User: The target is Centromere protein J C-terminal domain-containing protein.

Target sequence: MPWPTINVNVDPVALITLIQTLGATVNVDSSTTLPDGSVIDADRTLIKRPDGIIQYEDGRVEYPDGRIIWPDNTVEYPDGRIVWEDGTEQMPDGSIKHPDGLAYDAEGNLVSE

Starting antibody Fv, numbered sequentially along each of its heavy (HC) and light (LC) chains: VH: QVQLQQSGPGLVKPSGTLSLTCAVSGASVNDYAVKSWVRQSPGRGLEWIGGIYQGGNTNYSPSLKSRVTMSVDQPKNQFSLHLTSVTAADTAVYYCARSRPGLMYWGQGTLVTVSS VL: DIQLTQSPSSLSVSVGDRVTITCRASQAISSRLAWYQQKPGKAPKLLLYAASILQSGVPSRFSGSGSGTDFTLTISSLQPEDFATYYCQHYLQKYFFGGGTKVEIK

This is the structural model for those sequences.
């Protein structure tokens, strides 16, 4: 599910201006709370939304169920499985399973289809 | 905010063992990121030495496989490289790195010289 | 294992030049290719991943293209800070690098 993203890569002056213009609150830990309840961390590397979604500076989006979706549509699952946009899976041990049935063990050997 | 801090001796005698450690902060060493070592001989290209996946499975470069061991120290939140039977050809800058999902975050590098 | 062949091995260029570096994989890797920039004495810096996606903070004069086996890094107008060595790297299971391309002052 594509989510609207806020560009957290703004310079500090632009962030201060946004705070003054949009009614955001700078917290004692130097994080910033936006009017919609989203929180920009003190280092300005991520935005945590009220629904639990976290948007990172590098464009990845973390969901409350633990999935992380990258800008290239690669999905990291909480069990360590990675699913690439073409359906290729990388397991936590490093083994690979392609959508056409080809599989490679953790050491790169073809093991089955 | 993940940071990698390398440590280990910068001088190793020929036929000895090169040992380096990488301390991880801001993430667990036992997460799903691949813990890698990369080296670069003076004036040369980058060479991936190998990596450790979650659960301890290792994957090494074929050219180094017989001499390399990597390990994780979970209580100290560190991972390590051991390269045995070193020669002058193993003189290089060694980098630890952490990859997710293949995008590397690098330590600062350690020059290791193999010399008598 | 999938090997990467990078060309040219070096370039002598002037500020303002368009620079093109190629990377060829021995087997198809879809778009699982990254480009790194390395300056002397420093760790490599990620420029692009997934063949064409620009890492945050990287200038837009850098671009990448390709899919499968043939990949290209382009610098549209070289700046003084772009003199460096560039590496391609695939990240399909193992993380092998290309041989590098040194971009130096003419």
């Amino acid at each position: 599910m594509p989510w609207p993203t806020i560009n957290v890569n703004v310079d500090p002056v632009a962030l201060i201006t946004l705070i003054q213009t949009l009614g955001a609150t700078v917290n004692v830990d130097s994080s910033t709370t936006l009017p919609d309840g989203s929180v920009i961390d003190a280092d300005r590397t991520l935005i945590k939304r009220p629904d639990g979604i976290i948007q990172y500076e590098d464009g990845r989006v973390e969901y409350p169920d633990g999935r992380i979706i990258w800008p290239d549509n690669t999905v990291e699952y909480p069990d360590g499985r990675i699913v690439w946009e073409d359906g290729t899976e990388q397991m936590p041990d490093g083994s690979i399973k392609h959508p056409d049935g080809l599989a490679y063990d953790a050491e790169g050997n073809l093991v089955s289809e | 905010q993940v940071q990698l801090q390398q440590s280990g001796p910068g001088l190793v005698k020929p036929s000895g063992t090169l040992s380096l450690t990488c301390a991880v902060s801001g993430a667990s060493v036992n997460d799903y990121a691949v813990k890698s070592w990369v080296r670069q001989s003076p004036g040369r290209g980058l060479e991936w030495i190998g990596g450790i996946y979650q659960g301890g499975n290792t994957n090494y470069s074929p050219s180094l496989k017989s001499r390399v061991t990597m390990s994780v120290d979970q209580p100290k939140n560190q991972f390590s490289l051991h390269l045995t039977s070193v020669t002058a050809a193993d003189t290089a800058v060694y980098y630890c790195a952490r990859s997710r999902p293949g995008l590397m975050y690098w330590g600062q590098g350690t020059l290791v010289t193999v010399s008598s | 294992d999938i090997q990467l062949t990078q060309s040219p091995s070096s370039l002598s260029v002037s500020v303002g030049d368009r620079v093109t570096i190629t990377c060829r994989a021995s087997q198809a890797i879809s778009s699982r290719l990254a480009w790194y920039q390395q300056k002397p004495g420093k760790a490599p810096k990620l420029l692009l991943y997934a063949a064409s996606i620009l890492q945050s903070g990287v200038p837009s004069r850098f671009s990448g293209s390709g899919s499968g086996t043939d990949f290209t890094l382009t610098i549209s107008s070289l700046q003084p800070e772009d003199f460096a060595t560039y590496y391609c790297q695939h990240y399909l299971q193992k993380y092998f690098f290309g041989g590098g391309t040194k971009v130096e002052i003419k």

All structures and effects on binding here are computed predictions, not measurements.

What happens with LC Y49M and LC Q93N?

Expert: This candidate underperforms in silico, so the starting design remains the reference. There, LC Tyr49 grazes target Asp58, Trp70 and Pro71, while LC Gln93 lies against target Ile96 and hydrogen-bonds to the backbone of Gly94 and Asp105. The shorter asparagine may not reach that backbone, but the candidate cannot be placed reliably, so its contacts are unknown.

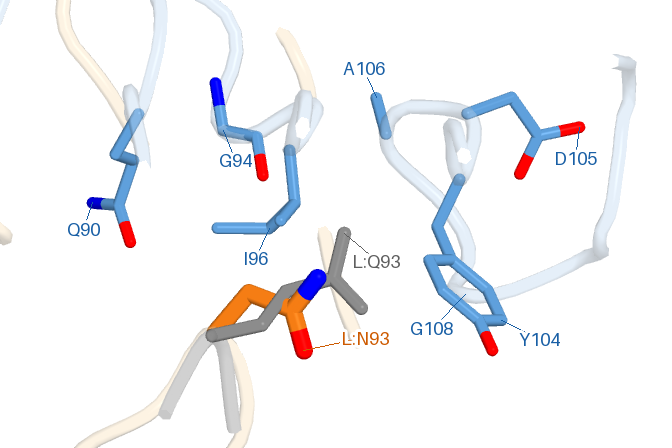
LC Q93N is overlaid on the reference pose, with the old side chain gray, the new one orange and target residues, including Gly94, Ile96 and Asp105, blue. Throughout, dashed lines are the polar contacts of just the one model drawn; only those that persist from model to model count as bonds in the text.

User: How about HC R100N, HC Y105W and LC A50H?

Expert: They bring a large predicted loss. In the reference, HC Arg100 forms a salt bridge with target Glu76, LC Ala50 sits against target Asp72, and HC Tyr105 makes no lasting contact. Asparagine cannot supply that charge pairing and histidine may crowd a small site, though no dependable pose confirms either idea.

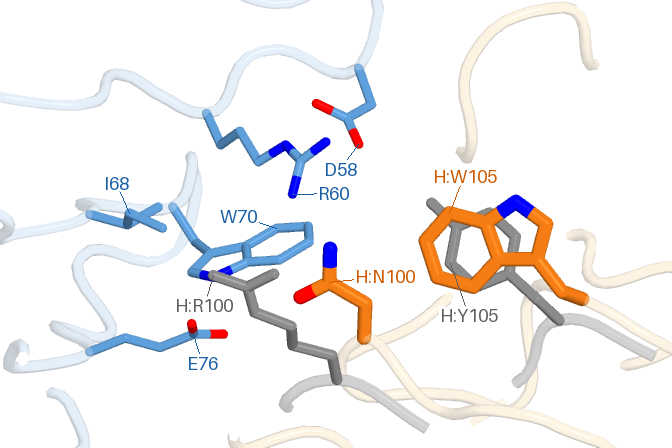
HC R100N and Y105W are overlaid on the reference pose near target Arg60, Trp70 and Glu76.

User: What do HC Y32I, N59K and P101L do?

Expert: They are predicted to improve binding, and all three enter the reference. Like the proline, HC Leu101 contacts target Trp70, Thr74 and Ile82, but it trades Trp84 for Glu76. Leucine plausibly suits this largely hydrophobic strand surface. HC Lys59 hydrogen-bonds to the target backbone at Gly94 instead of Ala106, while HC Ile32 gives up the tyrosine's contact with target Gly80. Nearby, HC Asn57 gains a hydrogen bond to the backbone of target Asp93. No swap can be credited alone.

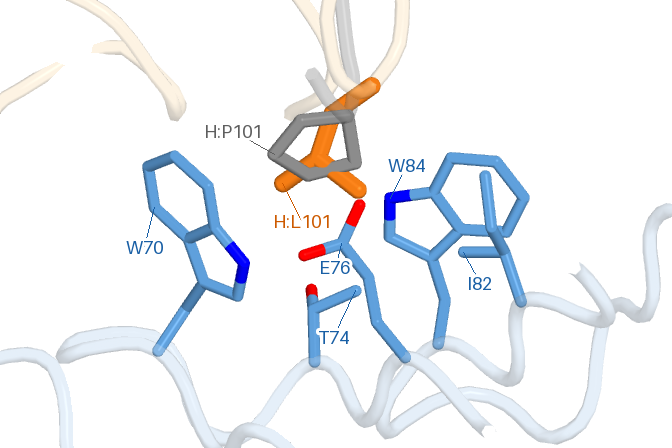
HC P101L is shown with target Trp70, Thr74, Glu76, Ile82 and Trp84.

User: And HC N57S with LC K94R?

Expert: The pair is predicted to be advantageous and is carried forward. HC Ser57 keeps the hydrogen bond to the backbone of target Asp93 with less bulk. LC Lys94 only brushes target Gly108, and arginine finds no steady partner. The benefit may be indirect, since HC Lys59 now reaches target Ala106 and Glu107, and LC Gln93 meets target Gly108.

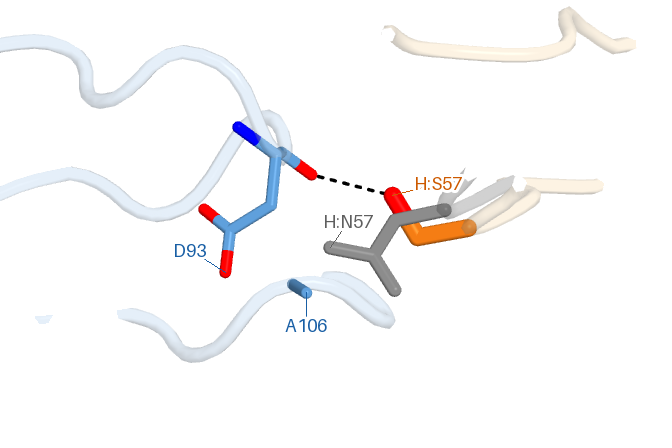
HC N57S appears beside target Asp93 and Ala106.

User: How does a candidate with HC I32Y, L101S and G102R fare?

Expert: It underperforms badly in silico. HC Ser101 loses the leucine's contacts with target Trp70, Thr74, Glu76 and Ile82, and the pose shifts. HC Tyr32 now meets target Trp70 and hydrogen-bonds to Asp72, while HC Arg102, like the glycine, has no stable contact. A small polar residue at HC 101 may be unable to anchor the loop.

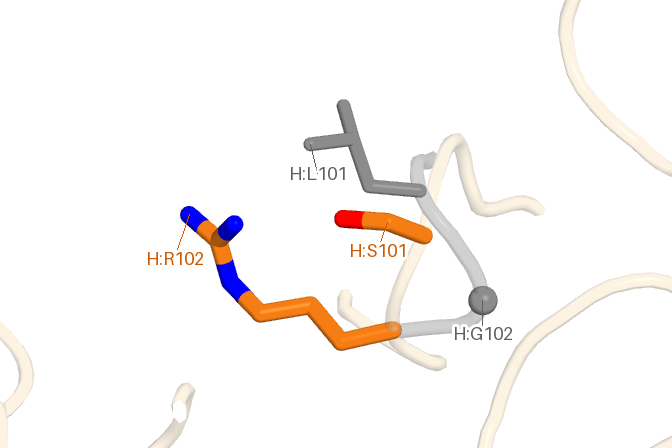
HC L101S and G102R are shown with the old binder overlaid on the new pose and no target residue close enough to draw.

User: What about HC Q54N, HC L101G and LC Q93Y?

Expert: These swaps are predicted to be severely damaging. Reference HC Gln54 only skims the target, but LC Gln93 rests against target Ile96 and Tyr104 and hydrogen-bonds to the Gly108 backbone. A rigid tyrosine may fit poorly there, and glycine removes the hydrophobic side chain at HC 101. The new contacts are unresolved.

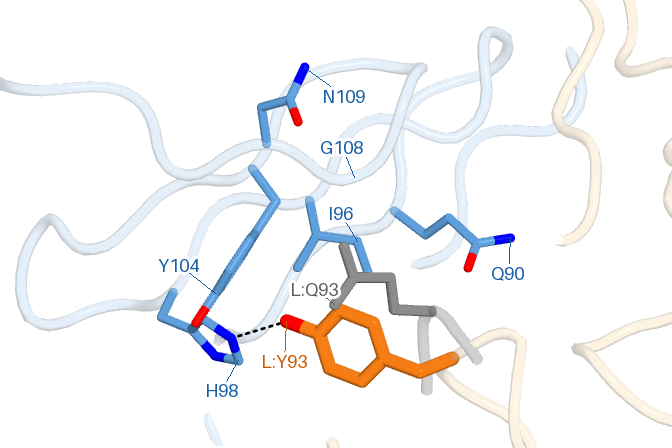
LC Q93Y is shown among target Ile96, His98, Tyr104 and Gly108.

User: What comes of LC Y91L, L92W and Q93R?

Expert: The result is a large predicted loss, with no trustworthy pose. LC Tyr91 has only a glancing contact with target Trp84, whereas LC Leu92 nestles against target Trp84, Thr88 and Ile96. Tryptophan may be too bulky for that spot, and arginine may not reproduce LC Gln93's hydrogen bond.

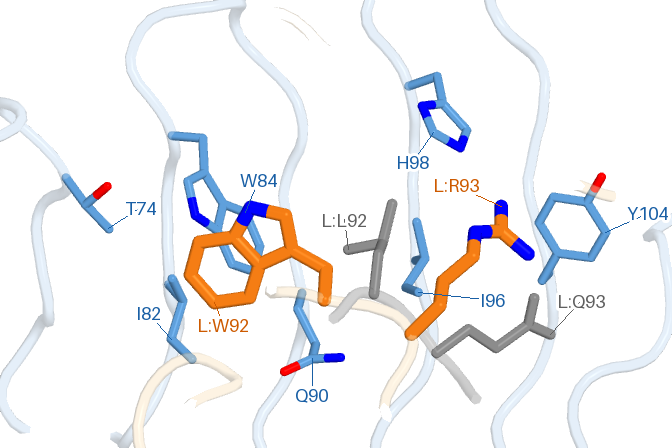
LC L92W and Q93R are overlaid on the reference pose near target Trp84, Ile96 and Tyr104.

User: And HC R100H, HC L101E and LC S30I?

Expert: They are predicted to impair binding greatly. Mostly neutral histidine probably forfeits HC Arg100's salt bridge, and glutamate at HC 101 would put a negative charge on a hydrophobic patch beside target Glu76. LC Ser30 merely grazes target Asp86. This reasoning rests on the reference, because the candidate's placement is uncertain.

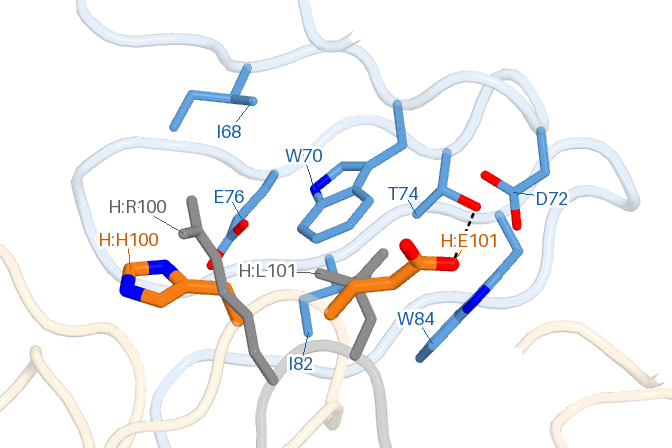
HC L101E and R100H appear with target Trp70, Glu76, Ile82 and Trp84.

User: What is the effect of HC R100K, LC A50V and LC S56R?

Expert: The candidate heavily underperforms in silico and has no well-defined pose. Lysine retains the charge but lacks arginine's flat, branched tip, which may matter beside target Trp70 and Glu76. LC Ala50 and LC Ser56 lie against target Asp72 and Asp58 respectively, so crowding by larger side chains is also plausible.

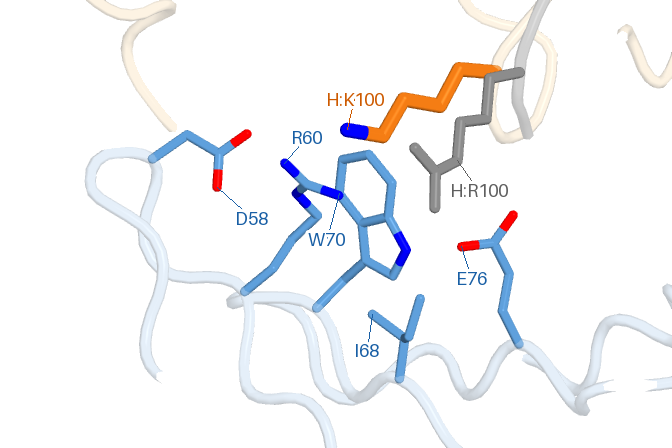
HC R100K is overlaid on the reference pose near target Arg60, Trp70 and Glu76.

User: How do HC V29I and LC R32K compare with the reference?

Expert: They give a predicted loss. HC 29 has no steady target contact either way. LC Lys32 preserves the arginine's contact with target Trp84 and its salt bridge to Asp86, and also reaches Thr88. The contacts do not explain the decline.

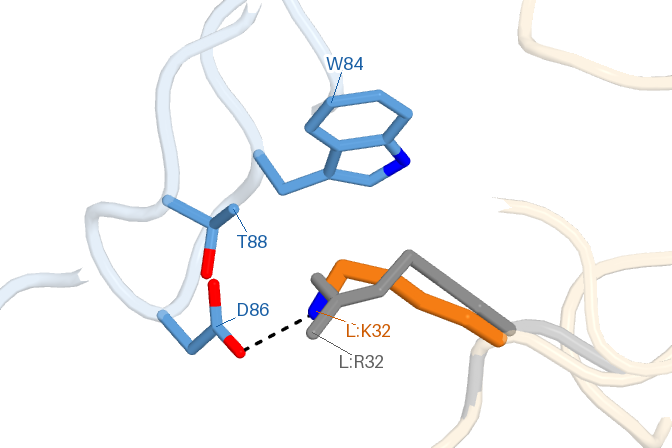
LC R32K is shown with target Trp84, Asp86 and Thr88.

User: What about LC Y49L, Y91W and L92A?

Expert: This set is predicted to be highly damaging. In the reference, framework residue LC Tyr49 leans on target Trp70, and leucine lacks its aromatic ring. Alanine would shed much of LC Leu92's contact with target Trp84, Thr88 and Ile96. A larger ring at LC 91 apparently does not compensate, though the new geometry is unclear.

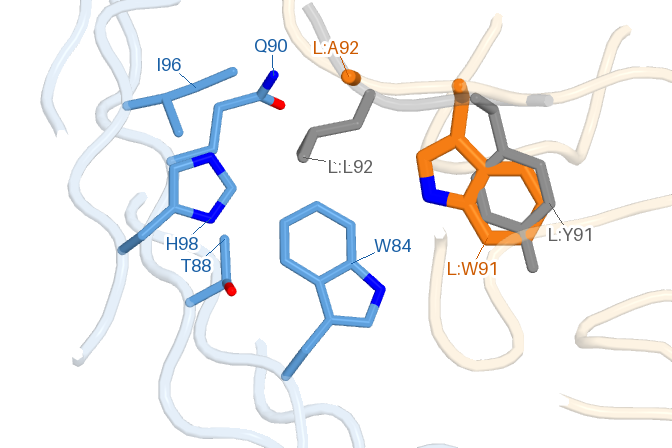
LC L92A and Y91W are overlaid on the reference pose near target Trp84, Thr88 and Ile96.

User: And LC S30D, Y49V and I53D?

Expert: A large predicted loss follows, without a reliable placement. LC Ser30 is near target Asp86 and LC Ile53 rests on target Pro71 and Asp72, so both new aspartates could be repelled. Valine may also fall short of target Trp70, which LC Tyr49 reaches.

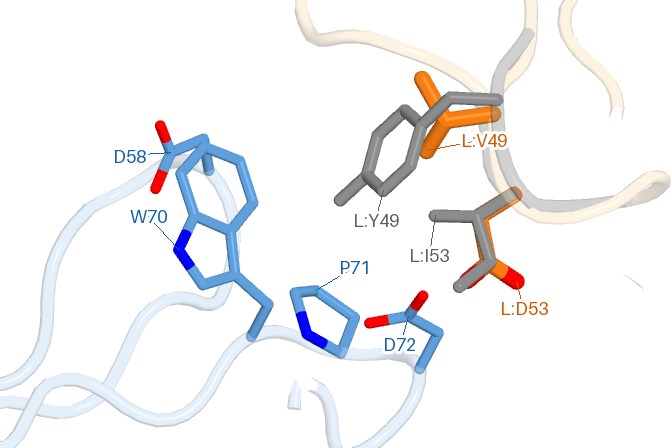
LC I53D and Y49V are overlaid on the reference pose beside target Trp70, Pro71 and Asp72.

User: What happens with HC Y53V, LC S30R and LC R32K?

Expert: They are predicted to impair binding sharply, and the pose is unresolved. HC Tyr53 covers target Asp93 and Gly94, a loop that valine may be too short to meet. LC R32K alters the salt-bridge partner of target Asp86, and extra positive charge at LC 30 does not rescue the combination.

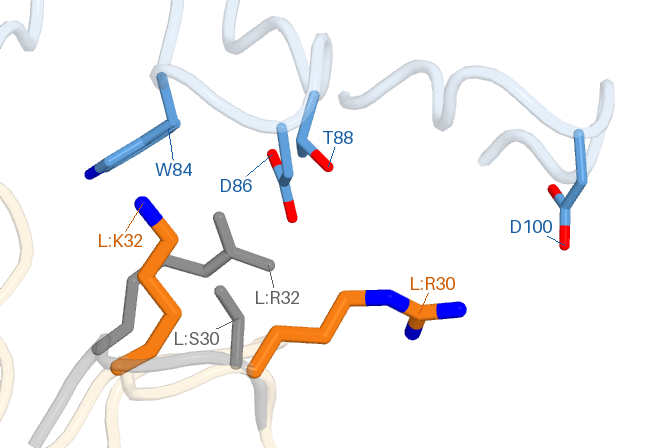
LC R32K and S30R are overlaid on the reference pose near target Trp84, Asp86 and Thr88.

User: How about HC Y53F, LC A50N and LC I53L?

Expert: This candidate underperforms by a wide margin in silico. Phenylalanine removes only a hydroxyl from the ring beside target Asp93 and Gly94, while the LC swaps alter size and branching against target Pro71 and Asp72. That loop may demand a close fit, but without a credible pose the cause remains open.

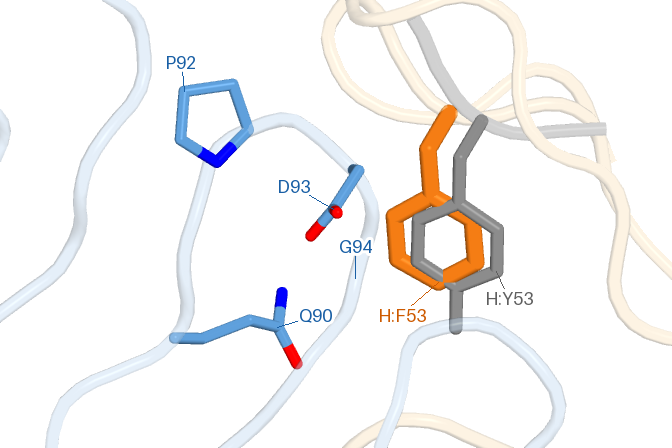
HC Y53F appears beside target Pro92, Asp93 and Gly94.

User: What do HC R100Y, HC L101N and LC S30I do?

Expert: Together they are predicted to be very damaging. Tyrosine cannot form the salt bridge to target Glu76, and polar asparagine seems a poor match for target Trp70 and Ile82. LC Ser30 has little contact to lose. Where this candidate would sit is uncertain.

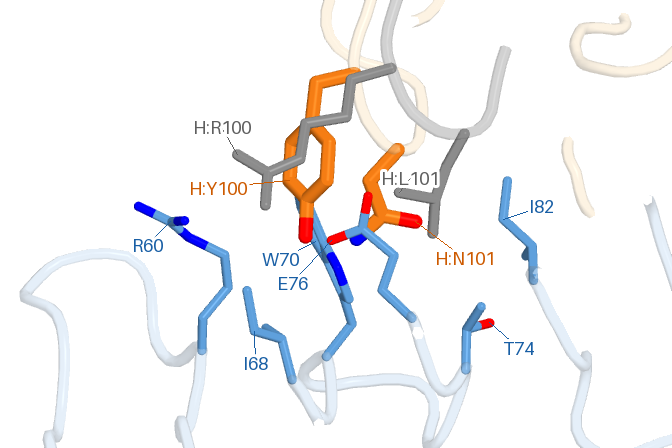
HC L101N and R100Y are overlaid on the reference pose near target Trp70, Glu76 and Ile82.

User: And HC S57N, L101G and L103S?

Expert: The predicted loss is large. HC Gly101 makes a backbone hydrogen bond to target Glu76 but loses the leucine's packing, probably a poor trade. HC Asn57 touches target Asp93 without the serine's hydrogen bond, and HC Ser103 grazes target Trp70 where leucine has no steady contact. HC Lys59 also lets go of target Gly94 and Ala106.

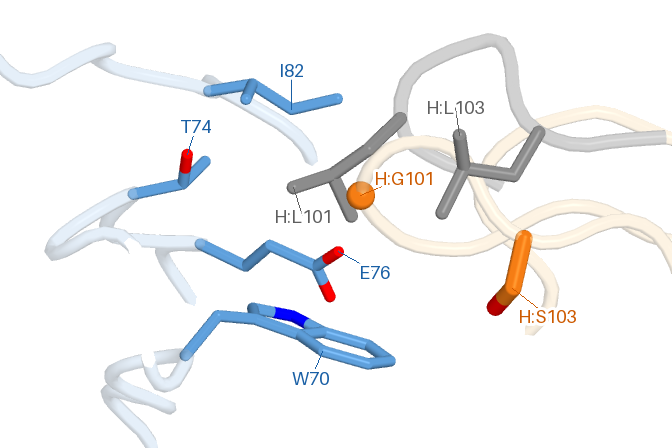
HC L101G and L103S are shown with target Trp70, Thr74, Glu76 and Ile82.

User: What comes of HC I32Y, K59N and G102R?

Expert: This candidate outperforms in silico and becomes the reference. Previously idle positions engage: HC Tyr32 lies against target Asp79, Gly80 and Pro92 and hydrogen-bonds to the Asp79 backbone, while HC Arg102 meets target Trp70. HC Asn59 hydrogen-bonds to the target backbone at Ala106 rather than Gly94 and keeps contact with Glu107. HC Arg100 also no longer sits near the like charge of target Arg60.

HC I32Y and G102R also appear in the large predicted loss with HC L101S. This suggests that they need HC Leu101 to hold the pose, although the two candidates differ at HC 59 as well.

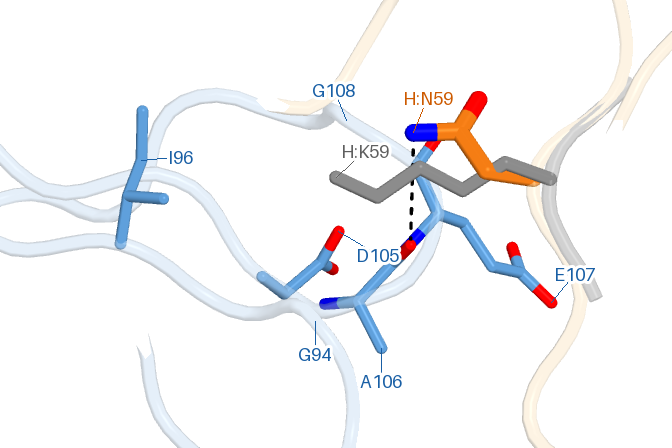
HC K59N is shown with target Gly94, Ala106 and Glu107.

User: Which design is best overall, and what does this target want from a binder?

Expert: The latest reference is best and far outperforms the start in silico. It carries HC N57S, HC P101L, HC G102R and LC K94R, with HC Tyr32 and HC Asn59 restored.

Final sequence: VH: QVQLQQSGPGLVKPSGTLSLTCAVSGASVNDYAVKSWVRQSPGRGLEWIGGIYQGGSTNYSPSLKSRVTMSVDQPKNQFSLHLTSVTAADTAVYYCARSRLRLMYWGQGTLVTVSS VL: DIQLTQSPSSLSVSVGDRVTITCRASQAISSRLAWYQQKPGKAPKLLLYAASILQSGVPSRFSGSGSGTDFTLTISSLQPEDFATYYCQHYLQRYFFGGGTKVEIK

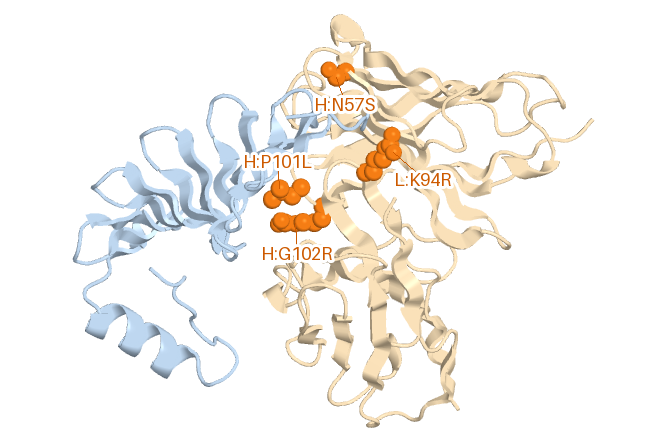
The whole final complex is shown with the target pale blue, the binder pale orange and the side chains that differ from the start as orange spheres.

The predictions favor hydrophobic cover for the target's exposed strands: HC Leu101 on Trp70, Thr74, Ile82 and Trp84, and LC Leu92 on Trp84, Thr88 and Ile96. LC Tyr49 and HC Arg102 add broad side chains against target Trp70. Arginine is favored for the salt bridges from HC 100 to target Glu76 and from LC 32 to target Asp86.

Around this core, the predictions favor neutral side chains that hydrogen-bond to the target backbone, as HC Tyr32, HC Asn59 and LC Gln93 do. They also favor HC Tyr53 and a small HC Ser57 beside target Asp93, and nonpolar LC Ala50 and LC Ile53 beside target Asp72.

They argue against glycine or polar residues at HC 101, replacing either salt-bridging arginine, resizing LC 92 or LC 93, enlarging LC 50, and adding acids near the target's acidic loops. Because every candidate combines swaps, each of these preferences remains an inference.